Mutations in a minibinder against thymidylate kinase

The target was thymidylate kinase from Gammaproteobacteria, possibly a single domain of it.

Target sequence: MDLMHAQAEFEAGHLTGAAAEPSEKGNGWHLLFHTPTGKIEMLTDHSGHERLYHTLKQVTEVGRDIGFESIRVEEHF

Starting binder: LPRFLPPEFASLIDVEAIRVGGRRAVRVDMSRMSDDQFEDMYRQVIKSPDAPEAYMTSTDTAVIIERRPGQ

The predicted pose of the binder on its target:
């Protein structure tokens, strides 16, 4: 889902948490969303391509702008 | 200093012991770290054998909850 979609889903109470996961390539972070069903959604651009943030501070700022009070930092799998 | 915090960063962070849901945790202020130091520390924390739960609570502040299968 893109940023606007993620903001709408958060406002609707459909997102239960957010997490930063390191990229496989080691040069950035993905932002992931947890849902009540246990499905994991990824932040994308408007075209559906995954967004890669170069720093943990950047991904944290985006997660807080969506409305999350905290962002879990996860080990890659 | 908790085991999951690499000691080489001790002079760059401020650490406060707290409890979260009855578990031992720390609040860490990392505002004195560069982005590269911050990333390096976090990558070590999430790979620690203690496997703590780590949360960014602001751009400079984290809460790291100790996972303990045994003391």
């Amino acid at each position: 889902m893109d940023l606007m979609h993620a903001q709408a889903e958060f406002e609707a109470g459909h997102l239960t948490g957010a997490a930063a996961e390191p990229s496989e390539k080691g040069n950035g972070w993905h932002l992931l969303f947890h849902t009540p069903t246990g499905k994991i959604e990824m932040l994308t651009d408007h075209s559906g391509h995954e967004r890669l943030y170069h720093t943990l501070k950047q991904v944290t700022e985006v997660g807080r702008d969506i409305g999350f009070e905290s962002i879990r930092v996860e080990e890659h799998f | 200093l908790p085991r999951f915090l690499p000691p080489e960063f001790a002079s760059l962070i401020d650490v406060e012991a707290i409890r979260v849901g009855g578990r031992r945790a720390v609040r860490v202020d990392m505002s004195r770290m560069s982005d590269d130091q911050f990333e390096d520390m976090y990558r070590q924390v999430i790979k620690s054998p203690d496997a703590p739960e780590a949360y960014m609570t602001s751009t400079d502040t984290a809460v790291i909850i100790e996972r303990r299968p045994g003391q």

All structures and binding effects described here, however plausible, were computed rather than measured.

The first candidate combined R43N in binder helix 2 with Y55S in strand 3. R43 had grazed target P22, G28 and W29, while Y55 lay against target S70 and R72. The variant probably bound far worse than the starting design, which remained the baseline. It had no reliable binding mode. Loss of the aromatic packing may have contributed, although the mutations were not separated.

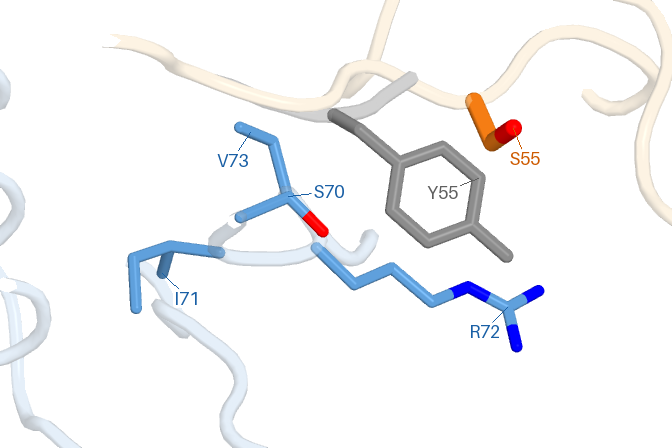
Y55S overlaid on the baseline pose, with the old side chain gray, the new one orange and target S70, I71, R72 and V73 blue. Only one of the repeated predictions is pictured each time, with dashes for its possible hydrogen bonds; the text follows the consensus of the predictions, so the two can differ.

F38V in helix 2 was paired with P52A in strand 3. F38 had rested on target L56 and K57, and P52 had no lasting target contact. With both in place, predicted binding was stronger, and this candidate became the baseline. V38 only brushed those residues, and A52 grazed target R72. Binder E53 gained packing against R72, while binder D60 lost its salt bridge to target K57. These contacts did not clearly explain the gain.

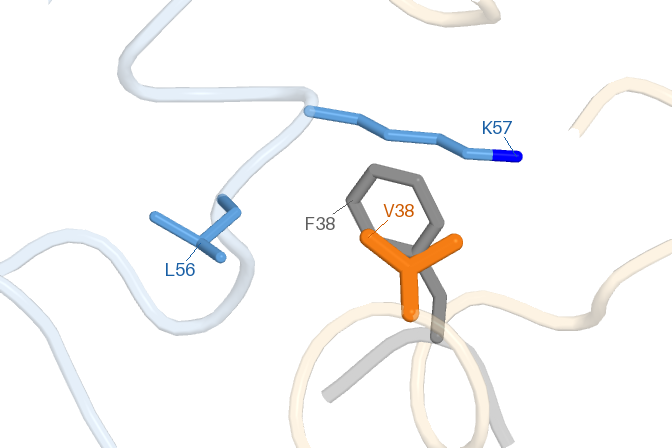
F38V beside target L56 and K57.

Y42R replaced a helix 2 ring that sat against target L56 and V73. The variant was predicted to bind far worse and could not be placed reliably. A charged, flexible arginine was probably a poor match for these two hydrophobic side chains.

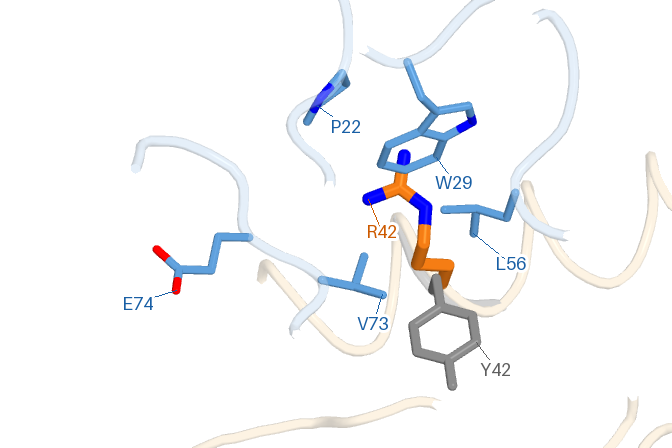
Y42R overlaid on the baseline pose, near target W29, L56 and V73.

The next candidate carried Y55R and the loop mutation S58R. Y55 had packed against target R72, and S58 lightly touched target T60 and R64. The pair was strongly unfavorable for predicted binding. No dependable structure emerged, but placing arginines near target R72 and R64 may have caused charge repulsion.

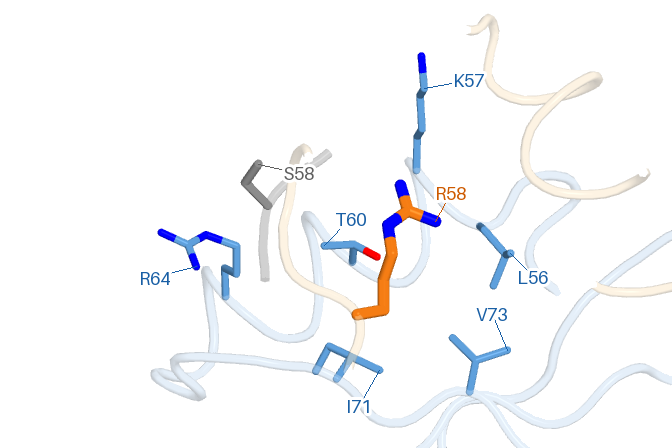
S58R overlaid on the baseline pose, near target T60 and R64.

D35E in helix 2 was examined with S58V. D35 had contacted target T55 and formed a salt bridge with target K57, while S58 skimmed target T60 and R64. Modelled binding was greatly diminished, and the new contacts were uncertain. Because glutamate keeps the charge, its extra length or the branched valine in the loop was the likelier cause.

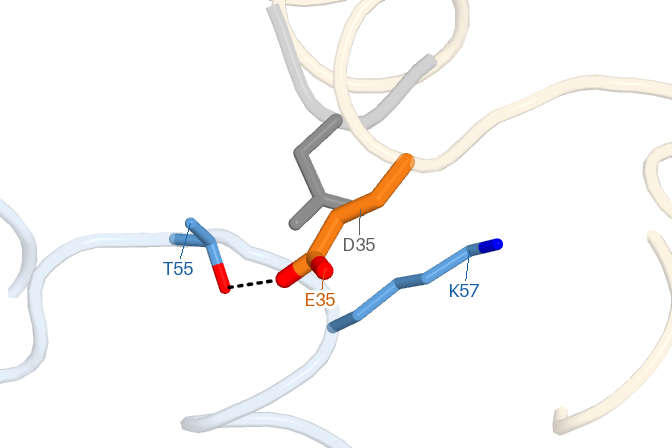
D35E beside target T55 and K57.

D60L altered a loop residue that only just reached target K57. Under this mutation, the interface was expected to become far weaker, and no convincing arrangement was found. So slight a contact did not explain the loss, although the loop may need a polar residue here.

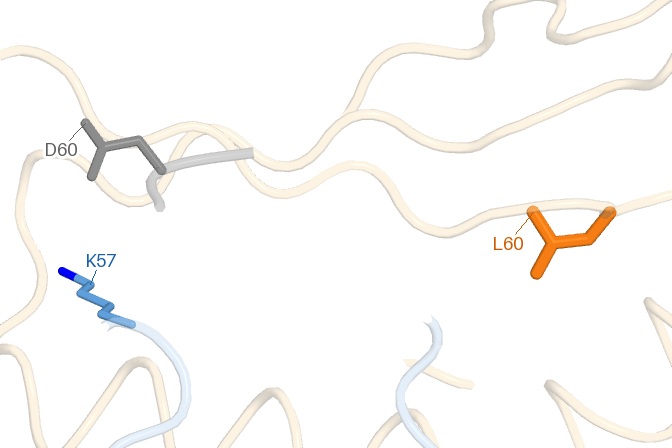
D60L overlaid on the baseline pose, near target K57.

D35F and E39Y put two aromatic rings on helix 2. D35 had engaged target T55 and K57, while E39 packed against target W29 and L56 and hydrogen-bonded to W29 and the L56 backbone. The variant probably bound far worse, and its position on the target was unresolved. The bulky rings presumably could not reproduce the polar bonds of the two carboxylates.

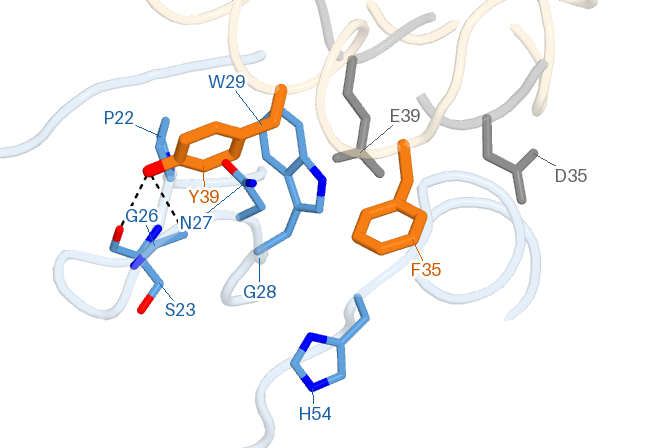
E39Y and D35F, with target residues including P22, W29 and H54.

K47R in helix 2 came with E53L in strand 3. K47 had leaned on target E75, and E53 on target R72. With these in place, computed binding was weaker than for the baseline, and contacts could not be assigned reliably. Removing an acid beside target R72 may have mattered, but a cost from the larger arginine could not be excluded.

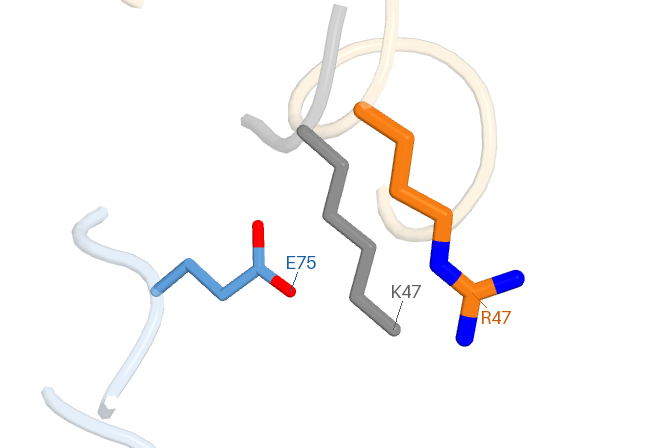
K47R beside target E75.

K47R was then combined with its helix neighbor I46N. I46 had packed against target V73 and E75, and K47 against E75. The variant was predicted to bind far worse, with no well-defined complex. The larger loss than in the other K47R candidate suggested that polar asparagine was a poor substitute for isoleucine against target V73.

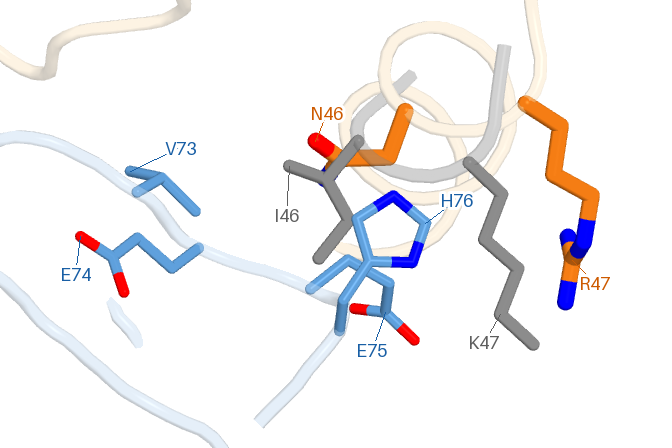
I46N and K47R near target V73, E74, E75 and H76.

E39D shortened the helix 2 acid that packed against target W29 and L56 and hydrogen-bonded to both. The mutation was highly favorable for predicted binding and entered the baseline. D39 kept the bonds to W29 and the L56 backbone and extended its packing to target T55, while binder V38 closed onto target L56. The shorter side chain probably let the helix sit nearer the target without giving up its polar anchor.

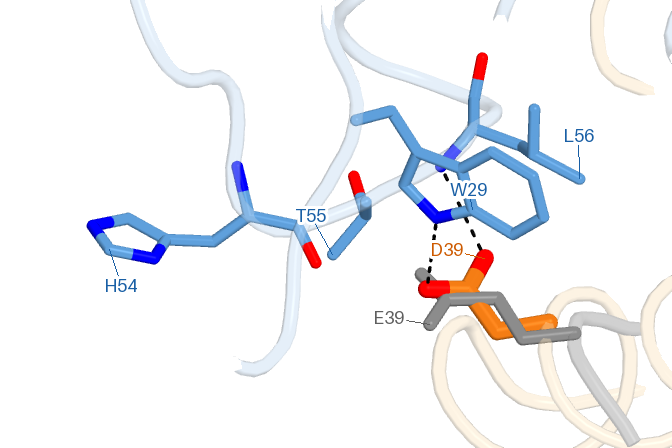
E39D among target W29, H54, T55 and L56.

Y42F was examined together with D60H. Y42 had lain against target L56 and V73, and D60 made marginal contact with target K57. Predicted binding was enhanced, and both mutations were carried forward. F42 kept the same partners, whereas H60 had no persistent contact. Binder D39 lost packing with target L56, as did binder T59 with target K57 and T60. A ring without a hydroxyl may have suited the hydrophobic patch better, but neither mutation was tested alone.

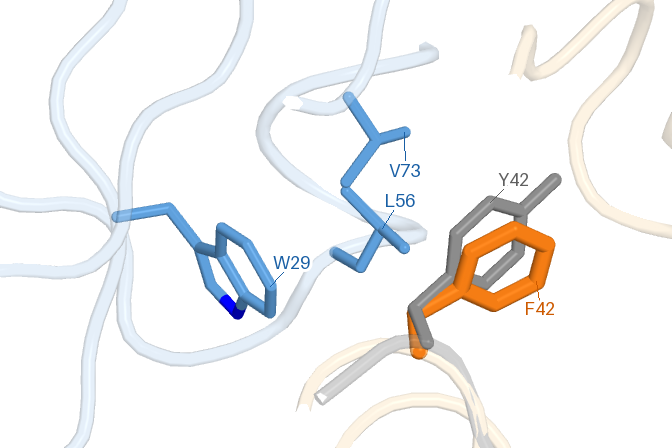
Y42F near target W29, L56 and V73.

Another candidate joined V38K to the loop mutation T59E. V38 had rested against target L56 and K57, and T59 against target E61. Under these mutations, the interface was expected to weaken. K38 only grazed target L56, and E59 contacted target K57 and E61, bringing two acids close together. Target K57 lost its salt bridge to binder D35 and its hydrogen bond to the backbone of binder M33. Like-charge repulsion at either site was a plausible cause.

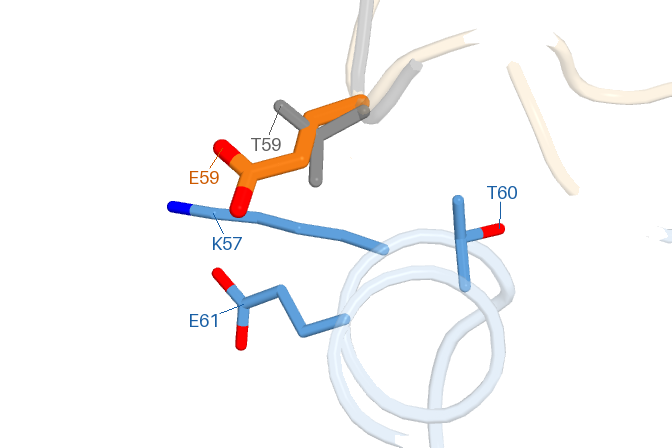
T59E near target K57, T60 and E61.

D35Y and I46Y introduced two tyrosines into helix 2. D35 had engaged target T55 and K57, and I46 touched target P22, V73, E74 and E75. The variant probably bound far worse. Y35 packed against the same partners but lacked the salt bridge, while Y46 gained a hydrogen bond to the target V73 backbone and lost P22. Binder R43 also lost its packing with target W29. New polar bonds from binder E53 and Y55 to target R72 did not compensate, perhaps because the rings displaced the helix.

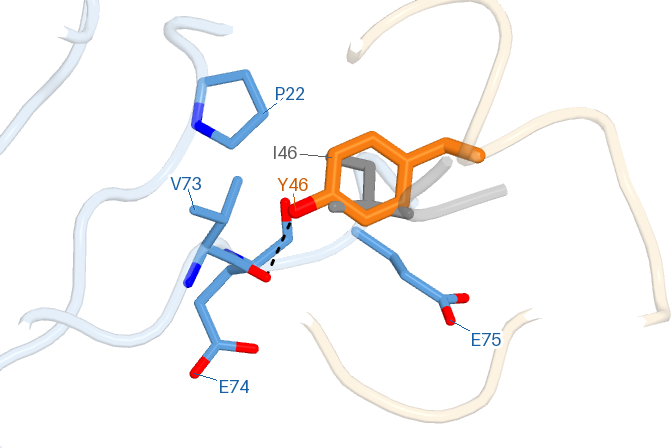
I46Y near target P22, V73, E74 and E75.

D39Y was paired with K47E. D39 had touched target T55 and bonded to target W29 and the L56 backbone, while K47 formed a salt bridge with target E75. With both in place, modelled binding was weaker than for the baseline. Y39 lay against target P22, S23, N27 and W29, trading its former bonds for one to the S23 backbone. E47 faced the like charge of target E75, which paired with binder R43 instead. The lost anchor and the repulsion may both have contributed.

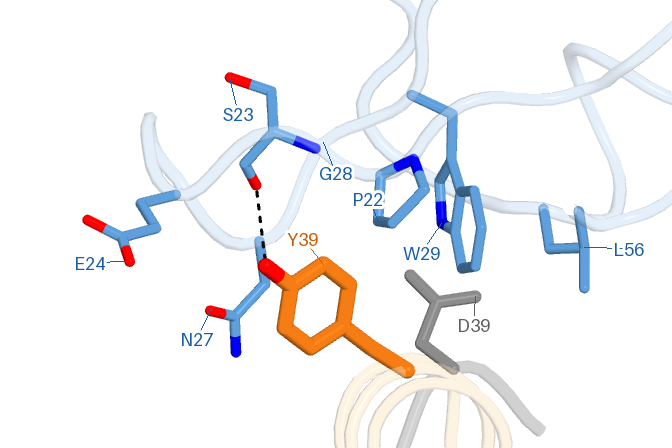
D39Y near target P22, S23, N27, W29 and L56.

A54E and M56F both altered strand 3. A54 and M56 had made backbone-to-backbone hydrogen bonds with target V73 and I71, respectively, and M56 packed against target L56 and T60. The variant was predicted to bind worse. The strand pairing persisted and F56 also reached target V73, but target K57 lost its bonds to binder M33 and D35, and binder V38 lost packing with target L56. The rigid ring may have pushed helix 2 aside, although E54 could also have been responsible.

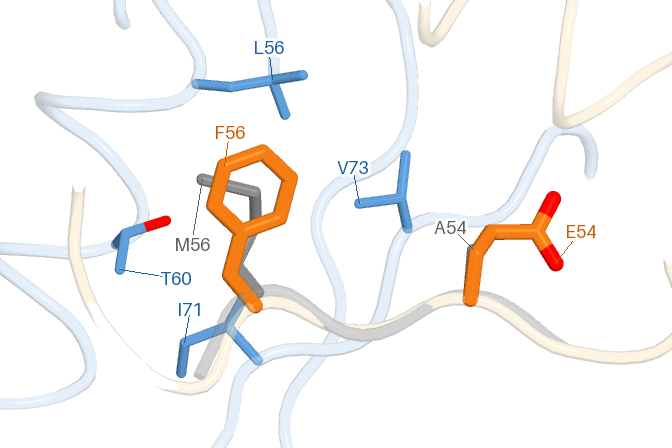
M56F and A54E near target L56, T60, I71 and V73.

D35Q accompanied R43L in helix 2. D35 had contacted target T55 and paired with target K57, while R43 lay on target W29 and hydrogen-bonded to the target G28 backbone. The pair had essentially no effect on predicted binding, and the baseline was retained. Q35 hydrogen-bonded to target T55 and packed against T55 and K57, and L43 covered target P22 and W29. These contacts may have offset the lost polar bonds.

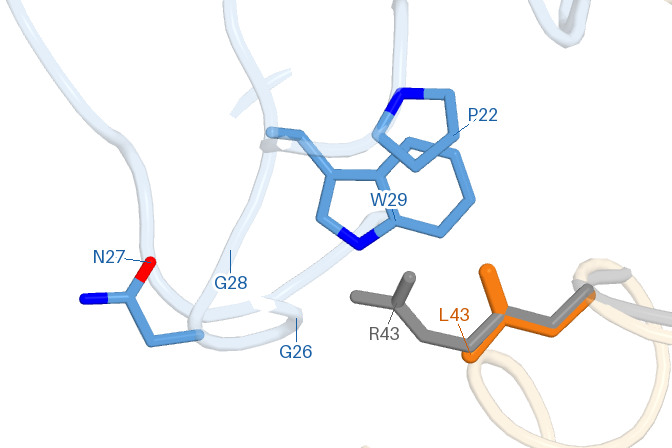
R43L near target P22, G28 and W29.

The best design carried F38V, E39D, Y42F, P52A and D60H. Its interface was modelled with confidence, and it was predicted to bind far better than the start.

Final binder: LPRFLPPEFASLIDVEAIRVGGRRAVRVDMSRMSDDQVDDMFRQVIKSPDAAEAYMTSTHTAVIIERRPGQ

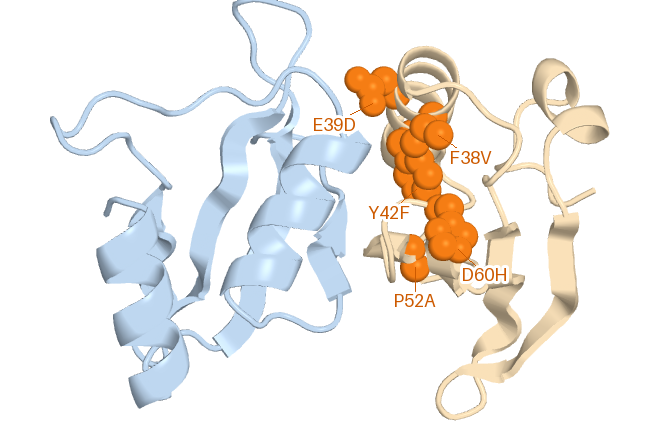
The final complex, with the target pale blue, the binder pale orange and side chains differing from the start as orange spheres.

Overall, the predictions favored an interface carried by binder helix 2 and strand 3. The clearest preference was for aspartate at binder position 39, bonded to target W29 and the L56 backbone. The hydrophobic surface around target L56 and V73 was best served by valine at binder position 38, an uncharged aromatic ring at 42, isoleucine at 46 and methionine at 56, although of these only position 42 was varied alone. Strand 3 paired with the backbone of target I71 and V73 and held Y55 against target R72. Binder D35 and K47 complemented target K57 and E75, with glutamine tolerated at 35 alongside R43L. The predictions disfavored arginine at binder position 42 and leucine at 60. On the less direct evidence of paired mutations, they also argued against replacing Y55, adding rings at 35, 39, 46 or 56, and placing like charges near target K57, E61, R64, R72 or E75.